The target was a hemerythrin-like domain-containing protein from Clostridia, and the sequence used may represent a single domain of it.

Target sequence: MRAEFDETLVTGNEMIDGQHKELIDKINKLLDSCEVGNDKLTAIKTLDYLADYTDFHFGEEEKLQESISYPGIEQHKKEHEKLRRVVEELHEMLEEQEGPTEAFVAQVQENVINWLYNHIKGFDRSVAEYKNMRGNSEIL

The site was largely helical, comprising target residues Gln75, Gly122, Phe123, Arg125, Ser126, Ala128, Glu129, Tyr130, Asn132, Met133 and Arg134. Loops contributed Val10, Thr11, Gly12, Tyr70, Pro71, Gly72, Ser137, Glu138 and Leu140.

The binder was a 116-residue nanobody (VHH) with this starting sequence: QLQLVESGGGLVQAGGSMRLSCAASGSIDYAVLGWHRQAPGKQRELVAAISPFGSAYDDSVKGRFTISRDNTKNTVYLQMNSLKVEDTAVYYCARVLSTSKGRGYWGQGTQVTVSS

A model of the two together, with the target as the first chain:
């Protein structure tokens, strides 16, 4: 299964939507590295790119939330920490195994892709909605 | 299409309490919803908002009003305590979407009248 950016993931914030598209691209590149018979080093490098971009993206979201005084930012940060832990577990799997396995691929699909879809639809969209509600009460 | 229906408004004496309800026709699990009010001759103003993670209030109602949600009933509430004559307004429940070119979903409004 590959991730897709479709209409259901659009938040309406151009920066956040662009970053979500890039995050999806990096997830799919990680999955590509598992299917084409690439070696362990390619999967590790691709996972590192995903991890670095995830950190960057969460930082940008948290800055946005602070700038608008989004209610519940601390709980949102806890949701971000859940994914950081999943990425750490994925690193441990690659380190302990002789490359990406079916179990590794399944964990990416279940615990990264599904987390991302739920996070975007449920939480990141809500940040954009609050920004609009607070900053643009004229649009009714 | 999301529909929002307010209820619970009416006449109350200053110092009294009242609870407004906003029933949504669909899931609000991830929604940001707000209570707005419009007093005669004034602009509509955001009074309280609730996100999946927490709540925010206008300074004029902080400590007196509480917004809450029951996701199993797709309902948002506004508990109004220590009401003042200045709280007299039509109260609207709303969800303002960023993805529909700023279009929002608004209820019909419910009148709250606080008498001295």
């Amino acid at each position: 299964m590959r991730a897709e950016f479709d209409e259901t993931l659009v938040t309406g914030n151009e920066m956040i939507d662009g970053q979500h598209k890039e995050l999806i691209d990096k997830i799919n590149k990680l999955l590509d590295s598992c299917e084409v018979g690439n070696d362990k080093l390619t999967a590790i490098k691709t996972l590192d790119y995903l991890a670095d971009y995830t950190d960057f993206h969460f930082g940008e979201e948290e800055k946005l939330q602070e700038s608008i005084s989004y209610p519940g930012i601390e709980q949102h940060k806890k949701e971000h920490e859940k994914l950081r832990r999943v990425v750490e577990e994925l690193h441990e799997m690659l380190e302990e195994q002789e490359g990406p396995t079916e179990a590794f691929v399944a964990q990416v699909q279940e615990n990264v892709i599904n987390w991302l879809y739920n996070h975007i639809k449920g939480f990141d969209r809500s940040v954009a909605e609050y920004k609009n509600m607070r900053g643009n009460s004229e649009i009714l | 299409q999301l529909q929002l229906v307010e209820s619970g408004g009416g006449l109350v004496q200053a110092g009294g309490s009242m609870r407004l309800s906003c029933a949504a026709s669909g899931s609000i699990d991830y929604a940001v919803l707000g209570w707005h009010r419009q007093a005669p001759g004034k602009q509509r103003e955001l009074v309280a908002a609730i996100s999946p993670f927490g709540s925010a209030y206008d300074d004029s109602v902080k400590g007196r009003f509480t917004i809450s949600r029951d996701n199993t009933k797709n309902t948002v509430y506004l508990q109004m305590n220590s009401l003042k004559v200045e709280d007299t307004a039509v109260y609207y429940c709303a969800r303002v979407l960023s993805t529909s070119k700023g279009r929002g979903y608004w209820g019909q409004g419910t009148q709250v009248t606080v008498s001295s």

Residues were numbered sequentially along each chain rather than by an antibody scheme. All structures and outcomes were computed, not measured, with each effect judged by comparing how predicted interfaces were rated. The starting design, which could not be placed reliably on the target, served as the first running best.

## Mutant 1: Ala49Ser

Ala49Ser added a hydroxyl to a small CDR2 residue whose contacts in the starting design were unknown. The mutant was predicted to bind more weakly and was dropped. Its placement was also uncertain, so contacts could not explain the loss, though the position may prefer a nonpolar side chain.

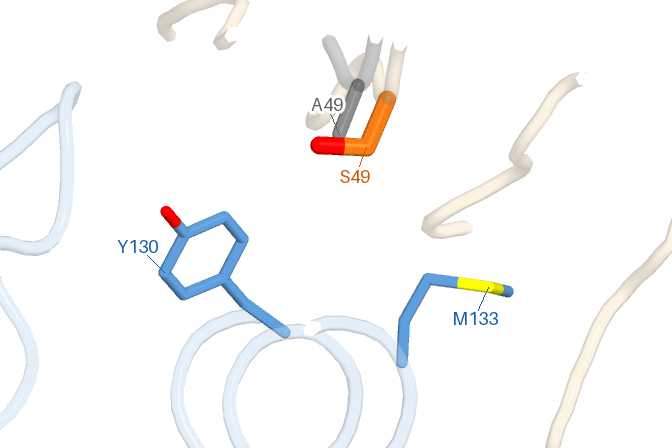
Ala49Ser is shown with target Tyr130 and Met133, with the old side chain in gray, the new one in orange and the target's residues in blue. Each close-up shows one of several predicted models, with close polar atoms joined by dashes; the text follows the consensus of the predictions, so the two can differ.

## Mutant 2: Gly54Ala

Gly54Ala put a methyl group on a flexible CDR2 glycine that had no established partner. Predicted affinity was essentially unchanged, and the glycine stayed. The binder still lacked a dependable pose, with no sign that the small addition helped or hindered.

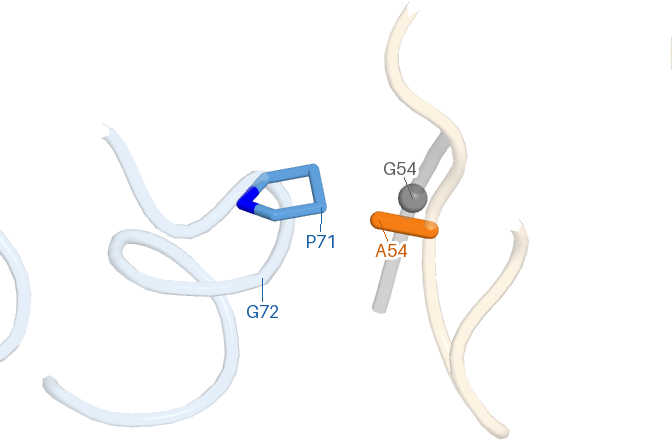
Gly54Ala is shown with target Pro71 and Gly72.

## Mutant 3: Ala94Met

At the base of CDR3, Ala94Met replaced an alanine of undetermined contacts with a long, flexible, nonpolar side chain. The mutant ranked about level with the running best and was not kept. Met94 lay against target Met133, a chemically reasonable pairing that apparently added too little to matter.

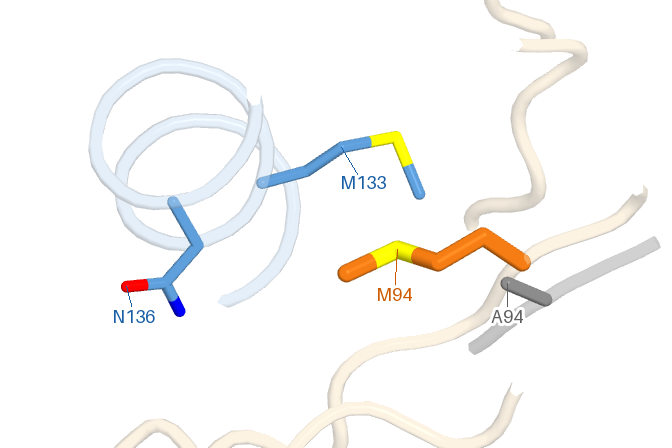
Ala94Met appears with target Met133 and Asn136.

## Mutant 4: Pro52Trp

Pro52Trp exchanged a CDR2 proline, whose contacts were unresolved, for the largest aromatic residue. Predicted affinity decreased, so the proline remained. No trustworthy pose emerged to show why. Proline restricts the backbone, and either losing that restraint or accommodating the bulky indole may have disturbed the loop.

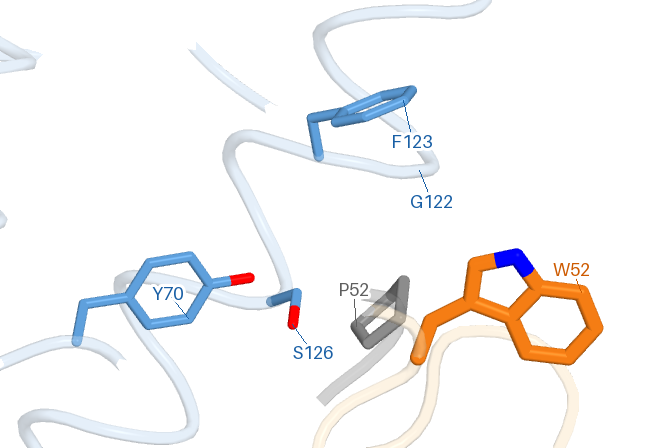
Pro52Trp is drawn with target Tyr70, Gly122, Phe123 and Ser126.

## Mutant 5: Gly54Ser

Gly54Ser gave the CDR2 glycine, still without known contacts, a small polar side chain. It made no appreciable difference to the ranking and was set aside. The complex remained ill defined, and serine, like alanine, seemed merely tolerated in this background.

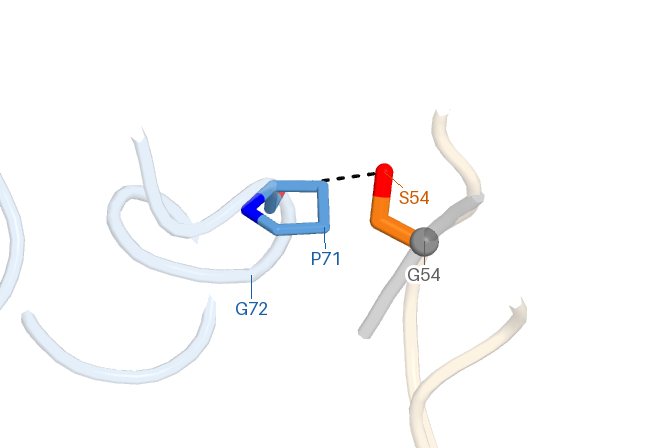
Gly54Ser appears with target Pro71 and Gly72.

## Mutant 6: Tyr30Arg

In CDR1, Tyr30Arg swapped an aromatic residue with no assignable contacts for a positively charged one. The mutant was predicted to bind about as tightly as the starting design, which remained the running best. Arg30 rested against target Gly122, and its backbone formed a hydrogen bond to target Ser126. These contacts were apparently not enough for a net gain.

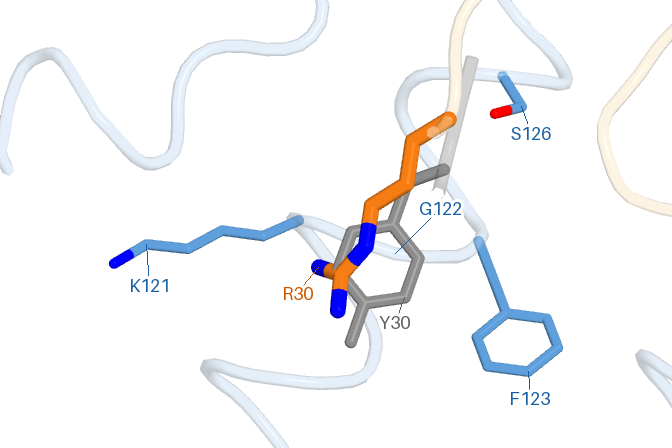
Tyr30Arg is shown with target Lys121, Gly122, Phe123 and Ser126.

## Mutant 7: Val32Asn

Val32Asn introduced a polar amide in place of a branched, nonpolar CDR1 side chain whose partners were unknown. This mutant ranked lower and was discarded. It could not be positioned with confidence, leaving the cause open. One possibility was that the amide was costly to bury without suitable hydrogen-bonding partners.

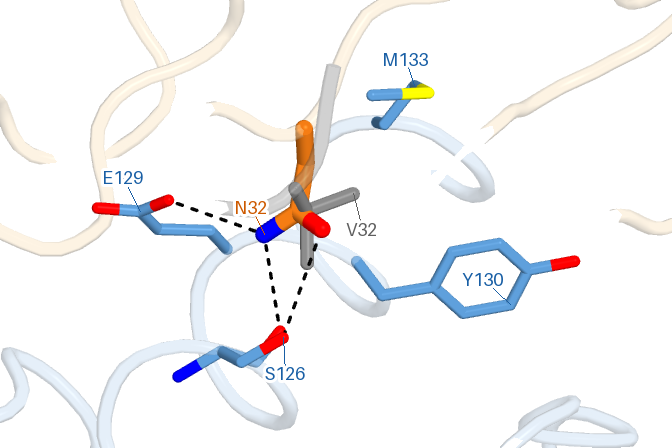
Val32Asn is drawn with target Ser126, Glu129, Tyr130 and Met133.

## Mutant 8: Ser98Ala

Ser98Ala removed the hydroxyl from a CDR3 serine with no defined contacts. Predicted affinity held roughly steady, and serine was retained. Ala98 sat against target Ala128 and Glu129, suggesting that a small side chain fitted there and that the hydroxyl was dispensable at this stage.

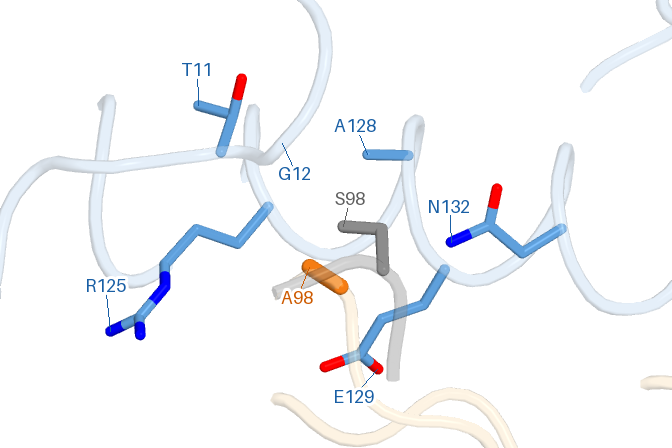
Ser98Ala appears with target Thr11, Gly12, Arg125, Ala128, Glu129 and Asn132.

## Mutant 9: Gly34Thr

Gly34Thr placed a branched side chain at the end of CDR1, where the glycine's relation to the target was unclear. The result was weaker predicted binding, and the change was rejected. No reliable contacts were available to explain it. Threonine may have crowded its neighbours in a space suited to glycine.

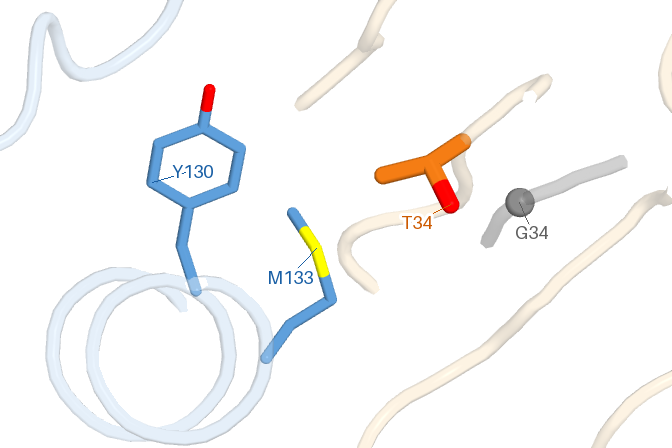
Gly34Thr is shown with target Tyr130 and Met133.

## Mutant 10: Thr99Phe

Thr99Phe substituted an aromatic ring for a small polar CDR3 residue whose contacts had not been established. The mutant ranked below the starting design and went no further. Its pose was likewise unsettled, so excess bulk and loss of the hydroxyl were only possible explanations.

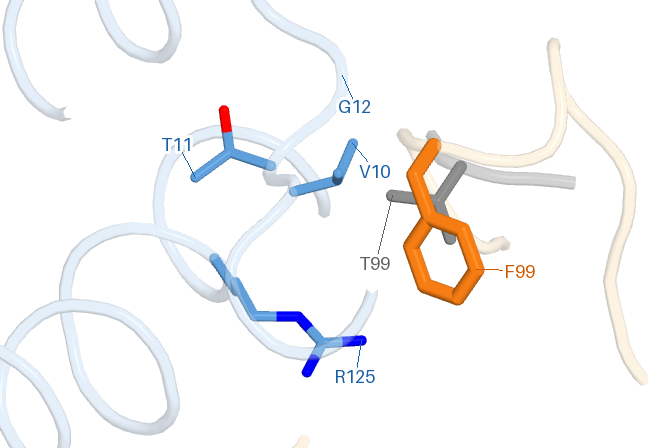
Thr99Phe is drawn with target Val10, Thr11, Gly12 and Arg125.

## Mutant 11: Gly104Ala

Near the end of CDR3, Gly104Ala added a methyl group to a glycine with no known target partner. Predicted affinity increased, and the mutant became the running best. The binder now had a defined pose, yet Ala104 made no consistent contact with the target. The benefit was therefore probably indirect: alanine allows fewer backbone conformations than glycine and may have steadied CDR3.

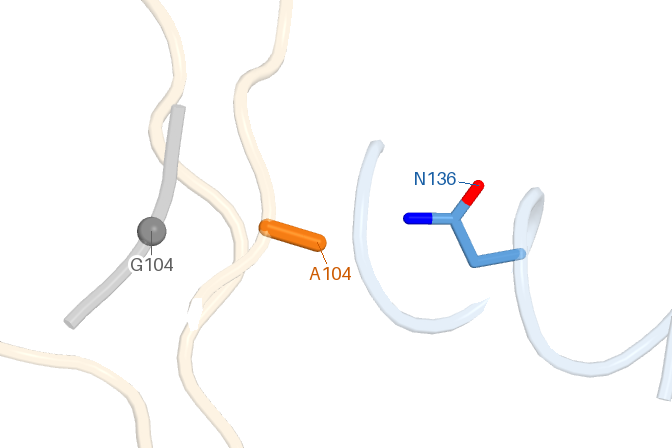
Gly104Ala appears with target Asn136.

## Mutant 12: Thr99Gly

Made on the Gly104Ala background, Thr99Gly removed a CDR3 side chain that only grazed target Val10, Thr11 and Gly12. The mutant was predicted to bind more weakly, so threonine stayed. The binder could no longer be placed reliably, perhaps because glycine loosened the loop. Together with the phenylalanine result, this suggested that a compact side chain suited the position better than a large ring or none.

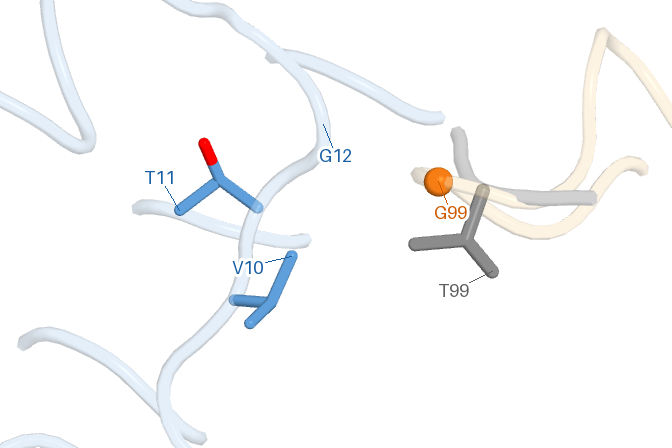
Thr99Gly is shown with target Val10, Thr11 and Gly12.

## Mutant 13: Gly54Leu

Gly54Leu installed a sizeable hydrophobic side chain where the CDR2 glycine had lightly brushed target Pro71. Predicted affinity decreased, leaving the Gly104Ala design as the running best.

Leu54 packed against target Tyr70, Pro71 and Gly72, but contacts disappeared elsewhere. Binder Val32 lost its packing with target Tyr130, binder Ser51 with target Tyr70, and binder Pro52 with target Ser126. Leucine probably made room for itself by shifting the binder away from these partners. The smaller alanine and serine had been neutral, which fitted a size limit, although they were tried before the pose was defined.

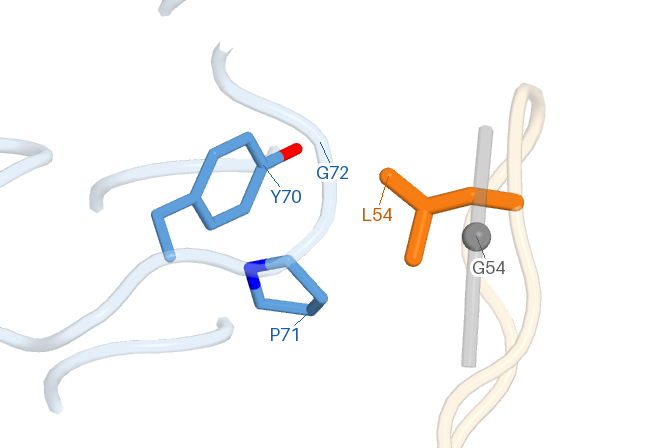
Gly54Leu is drawn with target Tyr70, Pro71 and Gly72.

## Mutant 14: Tyr30Trp

Tyr30Trp enlarged the CDR1 aromatic residue that lay against target Gly122. The mutant was predicted to bind far more tightly, and Tyr30Trp+Gly104Ala became the running best.

Trp30 kept the Gly122 contact, reached target Phe123 and formed a hydrogen bond from its backbone to target Ser126. In CDR2, binder Ser51 also gained packing against target Pro71. A glycine in a helix leaves a shallow surface that a flat ring can cover, and the broader indole probably spanned this patch and the neighbouring phenylalanine better than tyrosine did. Arginine had made the same backbone bond without benefit, albeit in the starting background, which pointed to the wider packing as the likelier source of the gain.

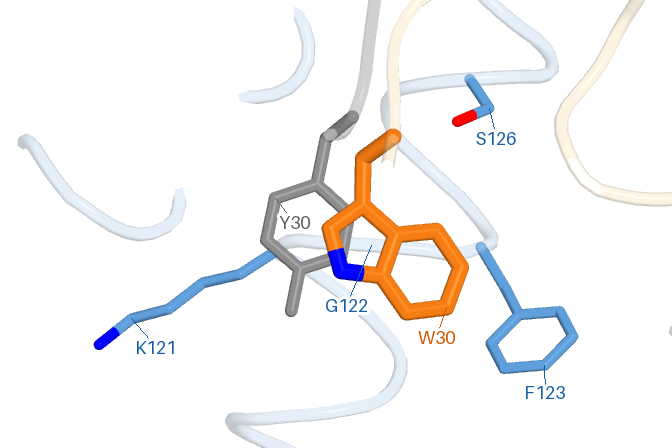
Tyr30Trp appears with target Lys121, Gly122, Phe123 and Ser126.

## Mutant 15: Ser51Ala

Ser51Ala took the hydroxyl from a CDR2 serine that touched target Tyr70 and Pro71 and hydrogen-bonded to the Pro71 backbone. The mutant ranked higher, and the change was carried forward.

Ala51 retained only the packing against Tyr70, and a hydrogen bond between the backbones of binder Gly54 and target Pro71 was also lost. The contacts alone did not account for the improvement. Possibly the serine's bond had not repaid the cost of stripping water from its hydroxyl, making a plain methyl group the better neighbour for the tyrosine.

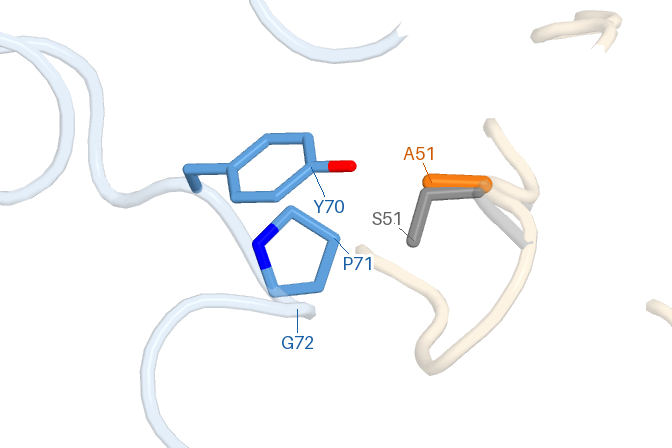
Ser51Ala is shown with target Tyr70, Pro71 and Gly72.

## The final design

The overall best was Tyr30Trp+Ser51Ala+Gly104Ala, which ranked far higher than the starting design and had a confidently predicted interface.

Final sequence: QLQLVESGGGLVQAGGSMRLSCAASGSIDWAVLGWHRQAPGKQRELVAAIAPFGSAYDDSVKGRFTISRDNTKNTVYLQMNSLKVEDTAVYYCARVLSTSKGRAYWGQGTQVTVSS

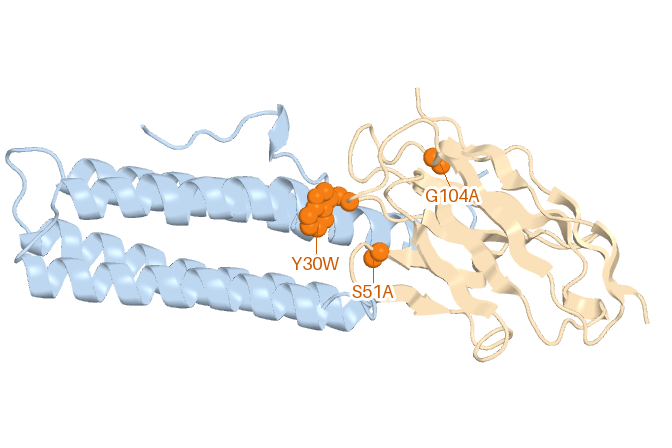
The whole final complex is shown with the target in pale blue, the binder in pale orange and the side chains changed by Tyr30Trp+Ser51Ala+Gly104Ala as orange spheres.

## What the predictions favored

CDR1 covered the helical part of the site. Binder Trp30 lay over target Gly122 and Phe123, while binder Val32 packed against target Ser126, Glu129, Tyr130 and Met133. Their backbones hydrogen-bonded to Ser126 and Glu129, respectively. CDR2 supplied nonpolar side chains, with Ala49 on target Tyr130, Ala51 on target Tyr70, Pro52 on target Ser126, and Phe53 on target Gln75 and Phe123.

CDR3 mixed polar and nonpolar contacts. Its Arg95 formed a salt bridge with target Glu129, Val96 met target Asn132 and Met133, and the Leu97 backbone bonded to target Asn132. Binder Ser98 hydrogen-bonded to the backbone of target Thr11 and rested on target Ala128 and Glu129, while binder Thr99 touched target Val10. From the framework, His36 and Leu46 contacted target Met133, and Arg44 reached target Leu140. These framework residues, Phe53 and binder positions 95 to 97 were never varied, so their value was inferred from the structure alone.

The predictions favored a binder with a broad aromatic side chain at position 30 above all, along with alanine at 51 and at 104, the latter probably for loop shape. They also favored keeping nonpolar residues at 32 and 49, glycine at 34, proline at 52, a small residue at 54 and threonine at 99. They argued against polar replacements at 32 and 49, added bulk at 34 and 52, either a large ring or glycine at 99, and a large side chain at 54 that gained local contacts at the expense of the wider interface.